# Reading a minibinder's interface with a DM13 domain

Our target is a DM13 domain-containing protein from Synechococcales: MSSLSRSTALLALALALAGAGCVKASQRTPSSALPQTQAESTAGAAMKKGVLHTGMFRKAEAPVQGSFTIRRDGNRTLLVLSDDFSTKAEAPDLKLALGREANPIAGSRPPAYPLQEGSYTVIAPLKAAKGGQVYELPAGFDLAGQGSVIIWCQQFNATMAWAPLAG

We start from this 82-residue minibinder: DEEARRILEEIAEYARREFGIEIRDFRGLFRLFLQFTDEHPIEDEEELERLKEAFQEARKTGDPEKIAELLALFRDFIRRNQ

Predicted structure:
Amino acid sequence: MSSLSRSTALLALALALAGAGCVKASQRTPSSALPQTQAESTAGAAMKKGVLHTGMFRKAEAPVQGSFTIRRDGNRTLLVLSDDFSTKAEAPDLKLALGREANPIAGSRPPAYPLQEGSYTVIAPLKAAKGGQVYELPAGFDLAGQGSVIIWCQQFNATMAWAPLAG
Amino acid sequence: DEEARRILEEIAEYARREFGIEIRDFRGLFRLFLQFTDEHPIEDEEELERLKEAFQEARKTGDPEKIAELLALFRDFIRRNQ
């Protein structure tokens, strides 16, 4: 037993199946007989946002609030910081970066939690220390090769905050 | 320069006493700055920008005069928030 996080996911799936089995198992045609508003709204919500990744920021060198979402928008891929995003305004030279590893600071320690050279890609200077923000990833960017979002003070090689892509 | 050294000694004693930080280089000073501003956020935007610029210039150049300027600004900020 009891990889509870994995089992919890399986239990949630089983509950969904049990719910469906409890009622109209056997949803027949998914197309025009679609008062399946419930199933449609679930699928519609996922398709409406085009969300590829989402997650909460975790502190490293400084407190942080907020989350990120990476989503498709037509031919573009956007990285969106939530409206309640907040990082250390006093830190100079902040960058938004993507790291290859899910935990970009697993091999580092305070002070600073420095990043290893070659383990990240800077996307842009951070536009603001607080508030919602949108960044466009470069065309053809290898998002599949990335594991984390990083708020990074480049001049001191200090990781302020991070979030795993896989959540 | 004796004044910068006295200022650094004052900052270093404060760091050790209040935060258990040993200041041996810019990383130690940066660590103190982050921890101090966690408890005393800089509310004045002009002061915030001056301190950030002073850190950037001192780190970028290694110039003793820029380092002394940063130390004086930081010491003054610490004193106002005690």

Let's look at the site. The target offers a nonpolar patch around P92, C153 and F156, beside a loop carrying the charged K88 and E90. The binder meets both with helices 2 and 3 and their connecting loop.

Every structure and outcome here is computed, and none has been checked by experiment. Each round makes replacements in the working design, our best sequence so far.

## 1. T37H+D38E

With T37H+D38E, the binder is predicted to end up binding worse. On its helix 2, T37 hydrogen-bonds to target K88 and touches E90, while D38 forms a salt bridge with that lysine. Both replacements are larger and may fit poorly, but the variant has no reliable pose to inspect.

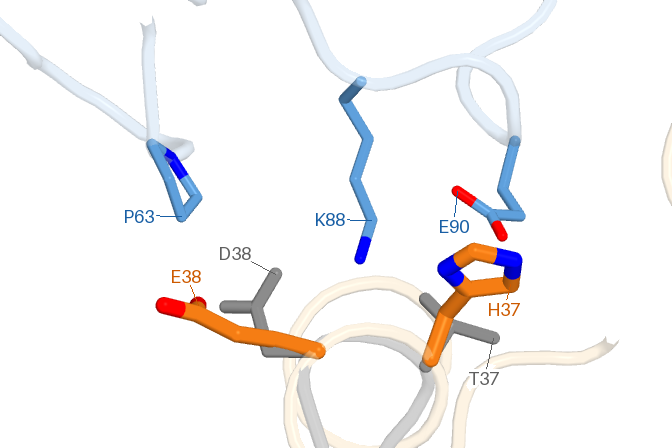
Binder T37H+D38E is overlaid on the earlier pose, with old side chains gray, new ones orange, and target P63, K88 and E90 blue. Each close-up shows one of several predicted models, with close polar atoms joined by dashes; the text follows the consensus of the predictions, so the two can differ.

## 2. L34Y+L48I

Should we make L34Y+L48I, recognition of the target is expected to deteriorate. Binder L34, on helix 2, rests against target K88 and M160, with a backbone hydrogen bond to K88. On helix 3, L48 meets target E90. Tyrosine may be too bulky, though the variant's placement is uncertain and either replacement could be responsible.

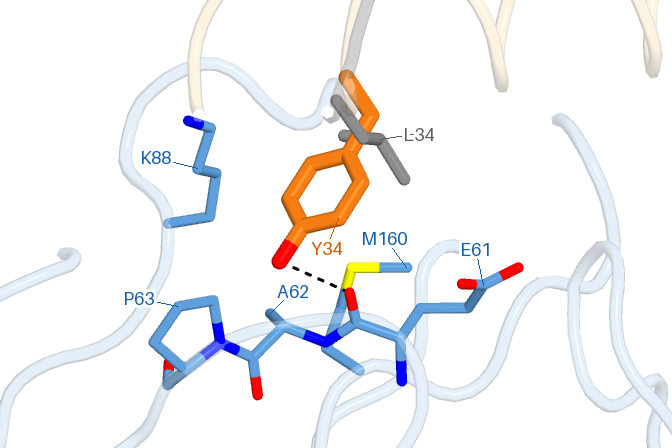
Binder L34Y appears with target E61, P63, K88 and M160.

## 3. F30D+L34H

Following F30D+L34H, the modelled complex shows severely impaired binding. Binder F30, on helix 2, normally covers target P92, C153 and F156. No dependable pose emerges, but putting charged and polar groups in place of F30 and L34 plausibly removes much of the reward for burying this surface.

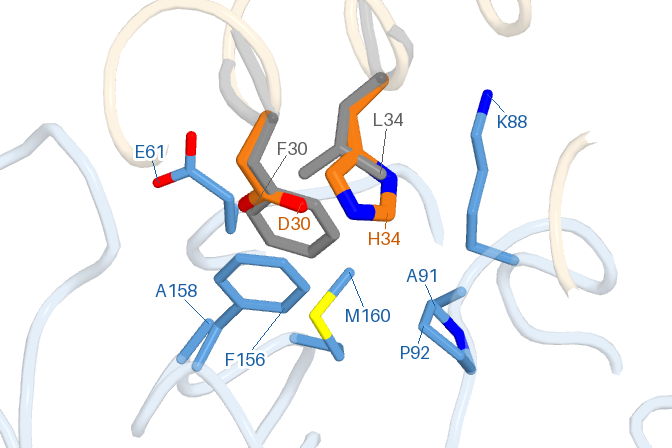
Binder F30D+L34H is overlaid on the earlier pose, with target K88, P92, F156 and M160.

## 4. R27K+F55V

The R27K+F55V variant's computed affinity is on par with the working design's. Binder position 27 only grazes the target with either side chain. On helix 3, valine still reaches target F156 as F55 does, so a ring seems dispensable there. Binder Q56 loses contact with target Q155. We keep neither replacement.

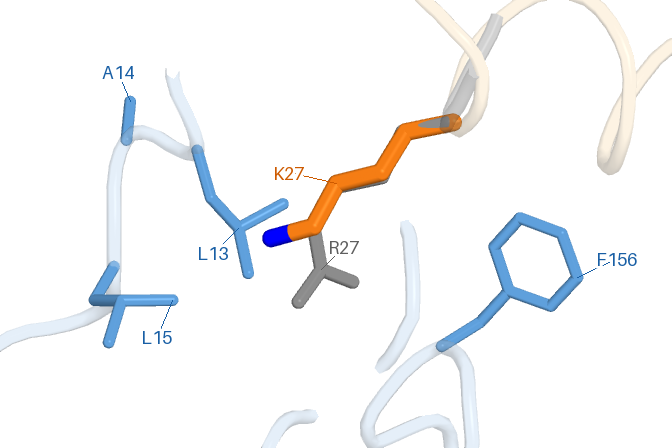
Binder R27K appears in the new pose, with target L13, A14, L15 and F156.

## 5. P41S

For P41S, the predicted strength of binding holds steady. Binder P41, in the connecting loop, only brushes target E90, and serine makes no lasting contact. The pose shifts: binder R27 gains target P111 and A112, while binder K52 loses its hydrogen bond to target A89's backbone. These changes may cancel out, and proline stays.

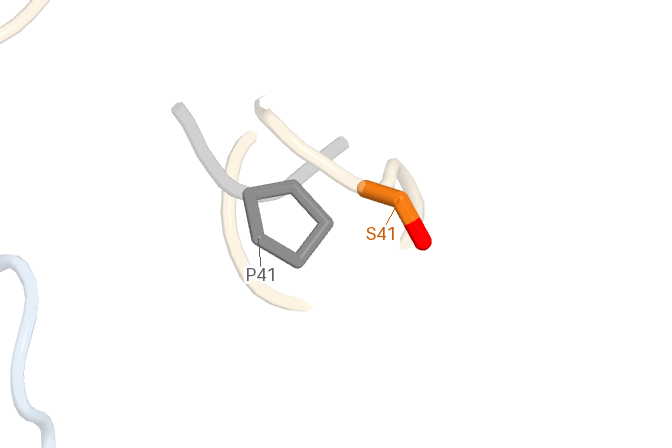
Binder P41S is shown with the old binder overlaid on the new pose.

## 6. T37H

As for T37H alone, the binder ends up with weaker predicted binding. So this replacement suffices for a setback, without round 1's D38E. The variant cannot be placed reliably, but an imidazole ring may not fit where threonine's small hydroxyl reaches target K88.

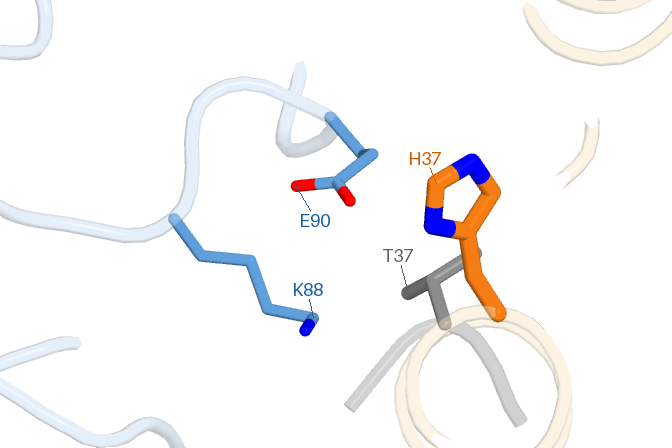
Binder T37H appears with target K88 and E90.

## 7. F26H+L34F

If we make F26H+L34F, modelled recognition deteriorates. Binder F26, on helix 2, lies against target F156, and histidine is a more polar partner for that ring. At binder position 34, a ring again displaces leucine. With the pose unresolved, we cannot separate polarity at one position from crowding at the other.

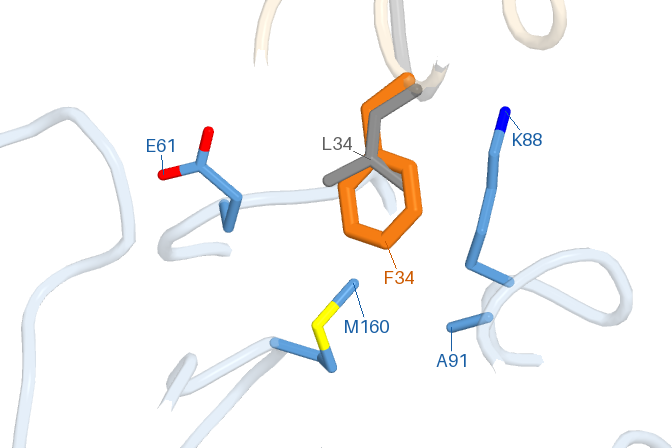
Binder L34F is overlaid on the earlier pose, with target E61, K88, A91 and M160.

## 8. T37S+D38S

After T37S+D38S, the complex is predicted to show impaired binding. Serine keeps a hydroxyl at binder position 37 but lacks threonine's methyl group, and at 38 it removes the charge facing target K88. A looser hold on that lysine is plausible, although the new contacts remain uncertain.

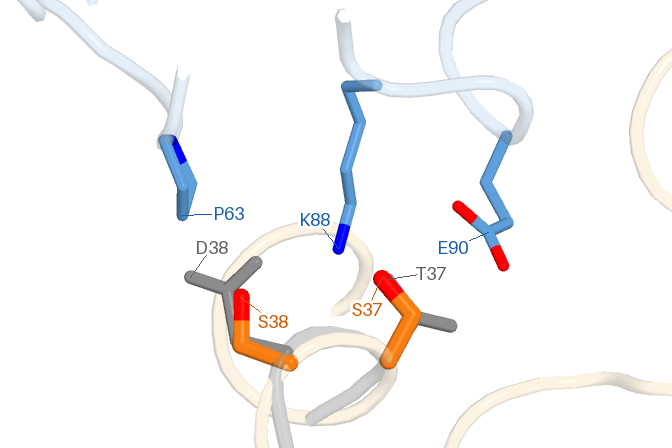
Binder T37S+D38S is overlaid on the earlier pose, with target P63, K88 and E90.

## 9. T37H+R59A

For T37H+R59A, computed affinity declines relative to the working design. Binder R59, on helix 3, leans on target F156, which alanine would struggle to reach. But there is no trustworthy pose, and T37H is harmful alone, so we learn little about R59A.

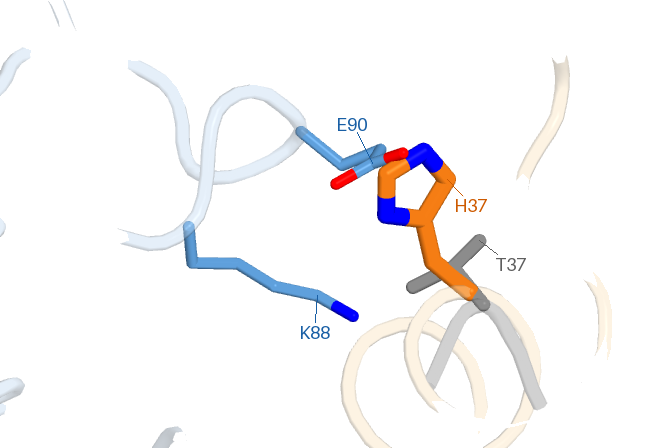
Binder T37H is overlaid on the earlier pose, with target K88 and E90.

## 10. Q56S

With Q56S, the predicted strength of binding grows substantially. On binder helix 3, glutamine presses against target Q155, whereas serine hardly reaches it. Meanwhile, binder R27 gains target P111 and A112, and binder F30 gains target A91. A shorter side chain may let the neighbouring helix settle closer. We carry Q56S forward.

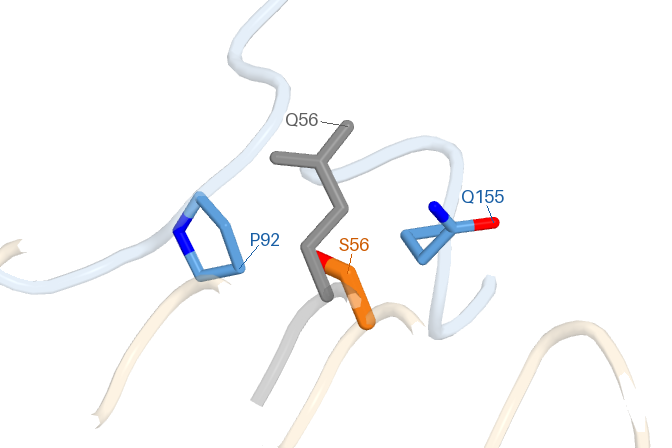
Binder Q56S appears with target P92 and Q155.

## 11. R31H+F33Y

As for R31H+F33Y, the binder is predicted to bind better. On helix 2, histidine trades R31's salt bridge with target E61 for a hydrogen bond and stays against target P111. Tyrosine keeps F33's contact with target E90 and adds a hydrogen bond to its backbone, presumably through the new hydroxyl.

Binder L34 also reaches target E61, and binder I42 regains its contact and backbone hydrogen bond with target E90. We cannot credit either replacement alone, and both join the working design.

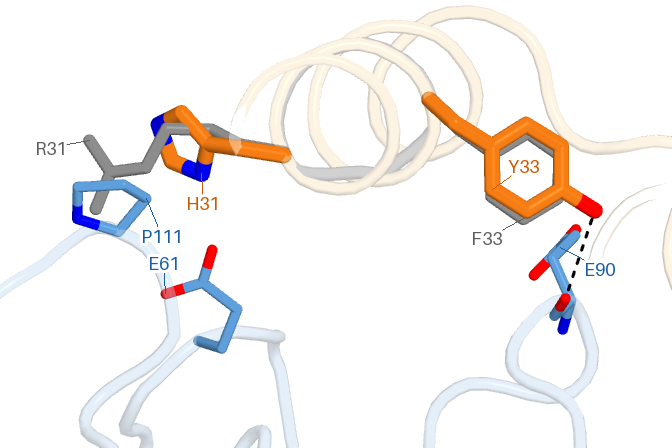
Binder R31H+F33Y appears in the new pose, with target E61, E90 and P111.

## 12. R59V

Should we make R59V, recognition is expected to worsen. Binder R59 now lies along target L17, Q155 and F156 and hydrogen-bonds to Q155's backbone. Valine retains only F156. Binder F26 also loses target F156, and binder S56 loses a hydrogen bond it has by now formed with target Q155. Arginine's reach and polar tip seem to support this whole corner.

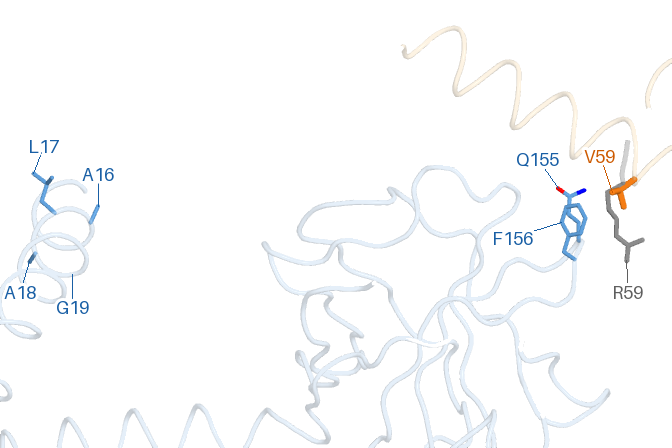
Binder R59V appears with target L17, Q155 and F156.

## 13. L48Y+L71I

Following L48Y+L71I, modelled binding is greatly impaired. Tyrosine still meets target E90, but the pose shifts and binder I42 loses its backbone hydrogen bond to that residue. Binder L71, on helix 4, only skims target L10, and isoleucine finds no steady partner. Crowding at 48 is the likelier explanation, though it is not tested alone.

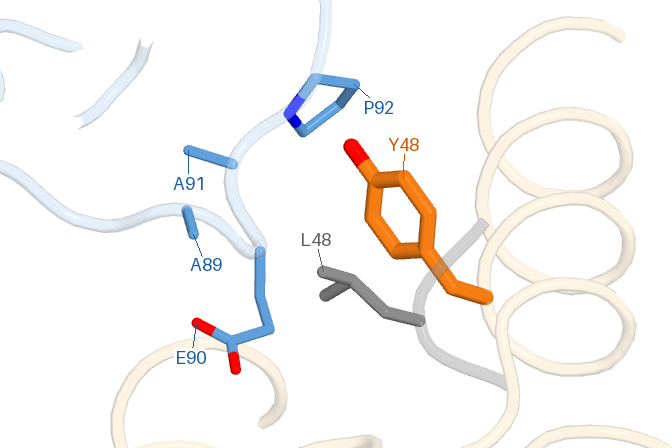
Binder L48Y appears with target A89, E90, A91 and P92.

## 14. F26V+Y33K

The F26V+Y33K variant's computed affinity falls far below the working design's. Yet valine still touches target F156, and lysine still hydrogen-bonds to target E90's backbone, so these contacts explain little. The binder shifts, its R27 leaving target A112 and its S56 losing a backbone hydrogen bond to target Q155. Perhaps the larger side chains help seat it.

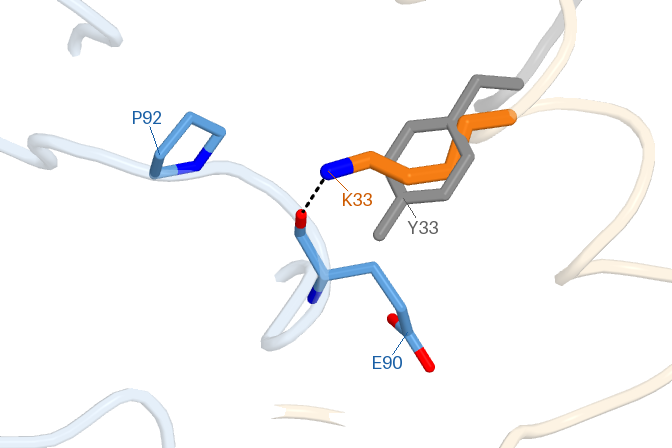
Binder Y33K appears with target E90 and P92.

## 15. T37H

For T37H in the current working design, predicted binding strength shrinks sharply. Binder T37 still engages target K88 and E90, and histidine again leaves the pose undetermined. The gains made elsewhere apparently do not relax this position's requirements.

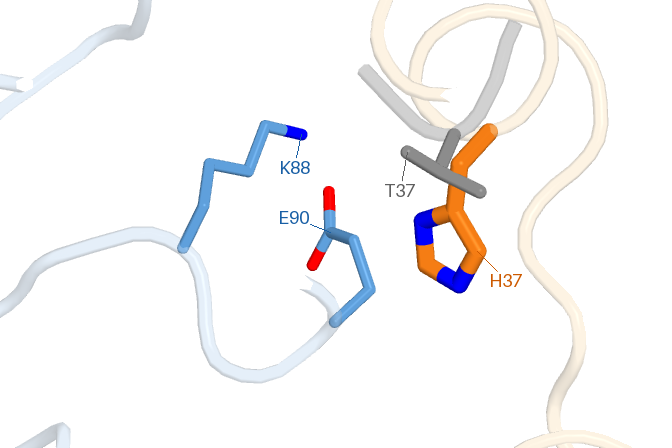
Binder T37H is shown beside target K88 and E90.

## 16. F30R

With F30R, the binder is predicted to end up binding far worse. Its F30 nestles among target A91, P92, C153, F156 and A158. Arginine keeps only F156, adding a hydrogen bond to its backbone. The pose shifts, bringing binder Y33 and L34 onto target F156 and breaking binder H31's bond to target E61. A new hydrogen bond seems poor compensation for a buried nonpolar ring.

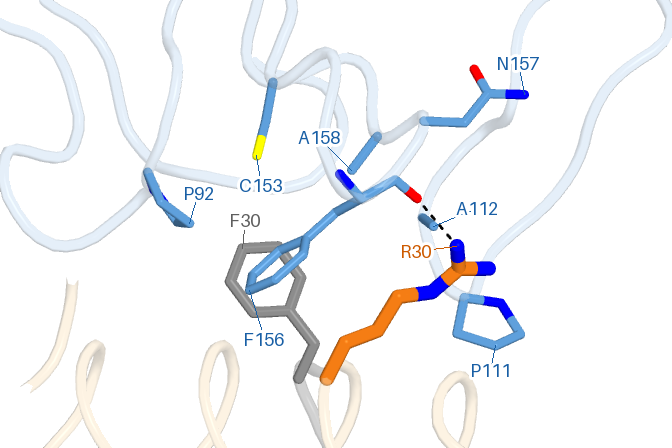
Binder F30R appears with target P92, C153, F156 and A158.

## 17. F26L+H31R

If we make F26L+H31R, predicted recognition continues essentially unaltered. The pose shifts, but leucine takes over the contact with target F156. Arginine stays against target P111 without histidine's hydrogen bond to target E61. That bond may be dispensable, or the replacements may offset each other. We keep neither.

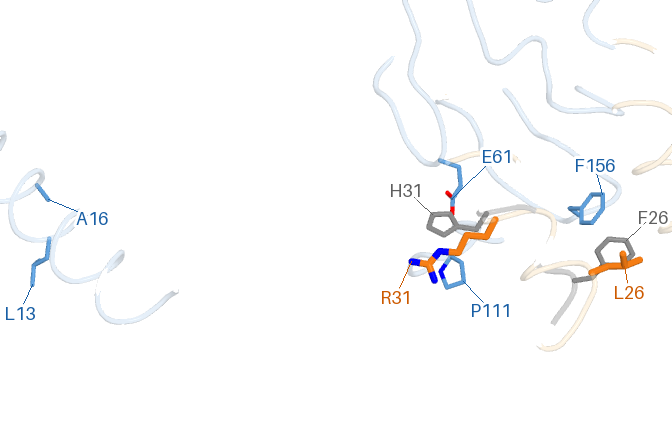
Binder F26L+H31R appears with target E61, P111 and F156.

## 18. F26L+R27N

Following F26L+R27N, the modelled complex shows improved binding. Leucine again holds target F156, while asparagine gives up R27's contact with target A112 and just brushes F156. The pose shifts, costing binder H31 its bond to target E61 and binder L34 its contact with target M160. These contacts do not explain the gain. Round 17 hints at a role for R27N, but H31R clouds the comparison. We keep both replacements.

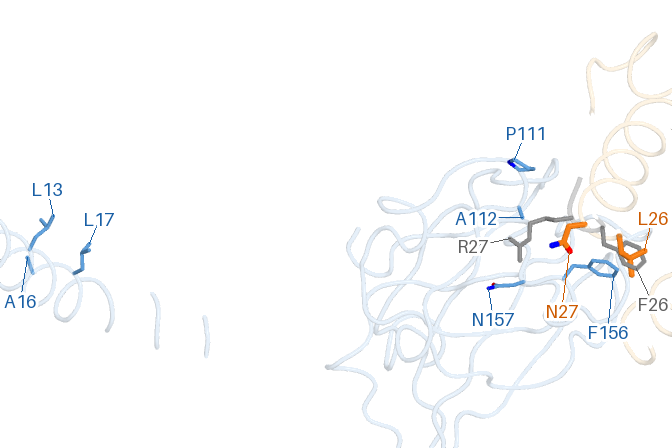
Binder F26L+R27N appears with target P111, A112, F156 and N157.

## What this target wants

The best design carries F26L+R27N+R31H+F33Y+Q56S. It has a confidently modelled interface and is predicted to bind far better than the start.

Here is its sequence: DEEARRILEEIAEYARREFGIEIRDLNGLFHLYLQFTDEHPIEDEEELERLKEAFSEARKTGDPEKIAELLALFRDFIRRNQ

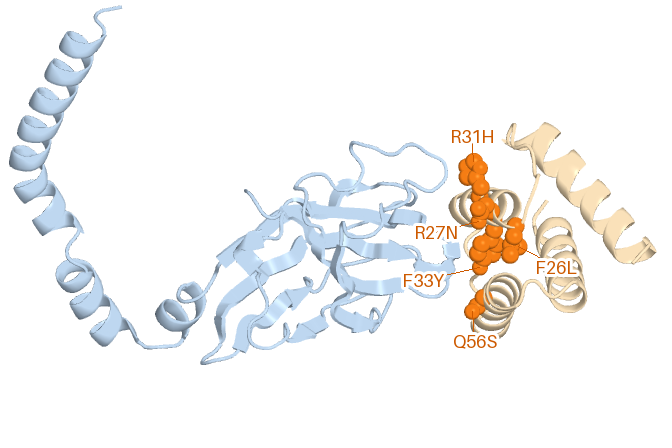
The whole complex shows the target in pale blue, the binder in pale orange, and side chains changed from the start as orange spheres.

So what do the predictions favor? Around target P92, C153 and F156, they favor nonpolar cover, centred on binder F30 and flanked by hydrophobic residues at 26 and 55, which need not be aromatic. Beside target Q155, they prefer a small serine at binder position 56 and a long arginine at 59.

At the target's charged loop, they favor binder L34, T37 and D38 around the lysine, K88. For target E90, they favor binder Y33, L48 and the backbone of I42. At the rim, the best design has polar N27 and H31, though neither is tested alone.

The predictions argue against charge at binder position 30, histidine at 37 and valine at 59. More tentatively, because those replacements come in pairs, they discourage rings at 34 and 48 and giving up aspartate at 38.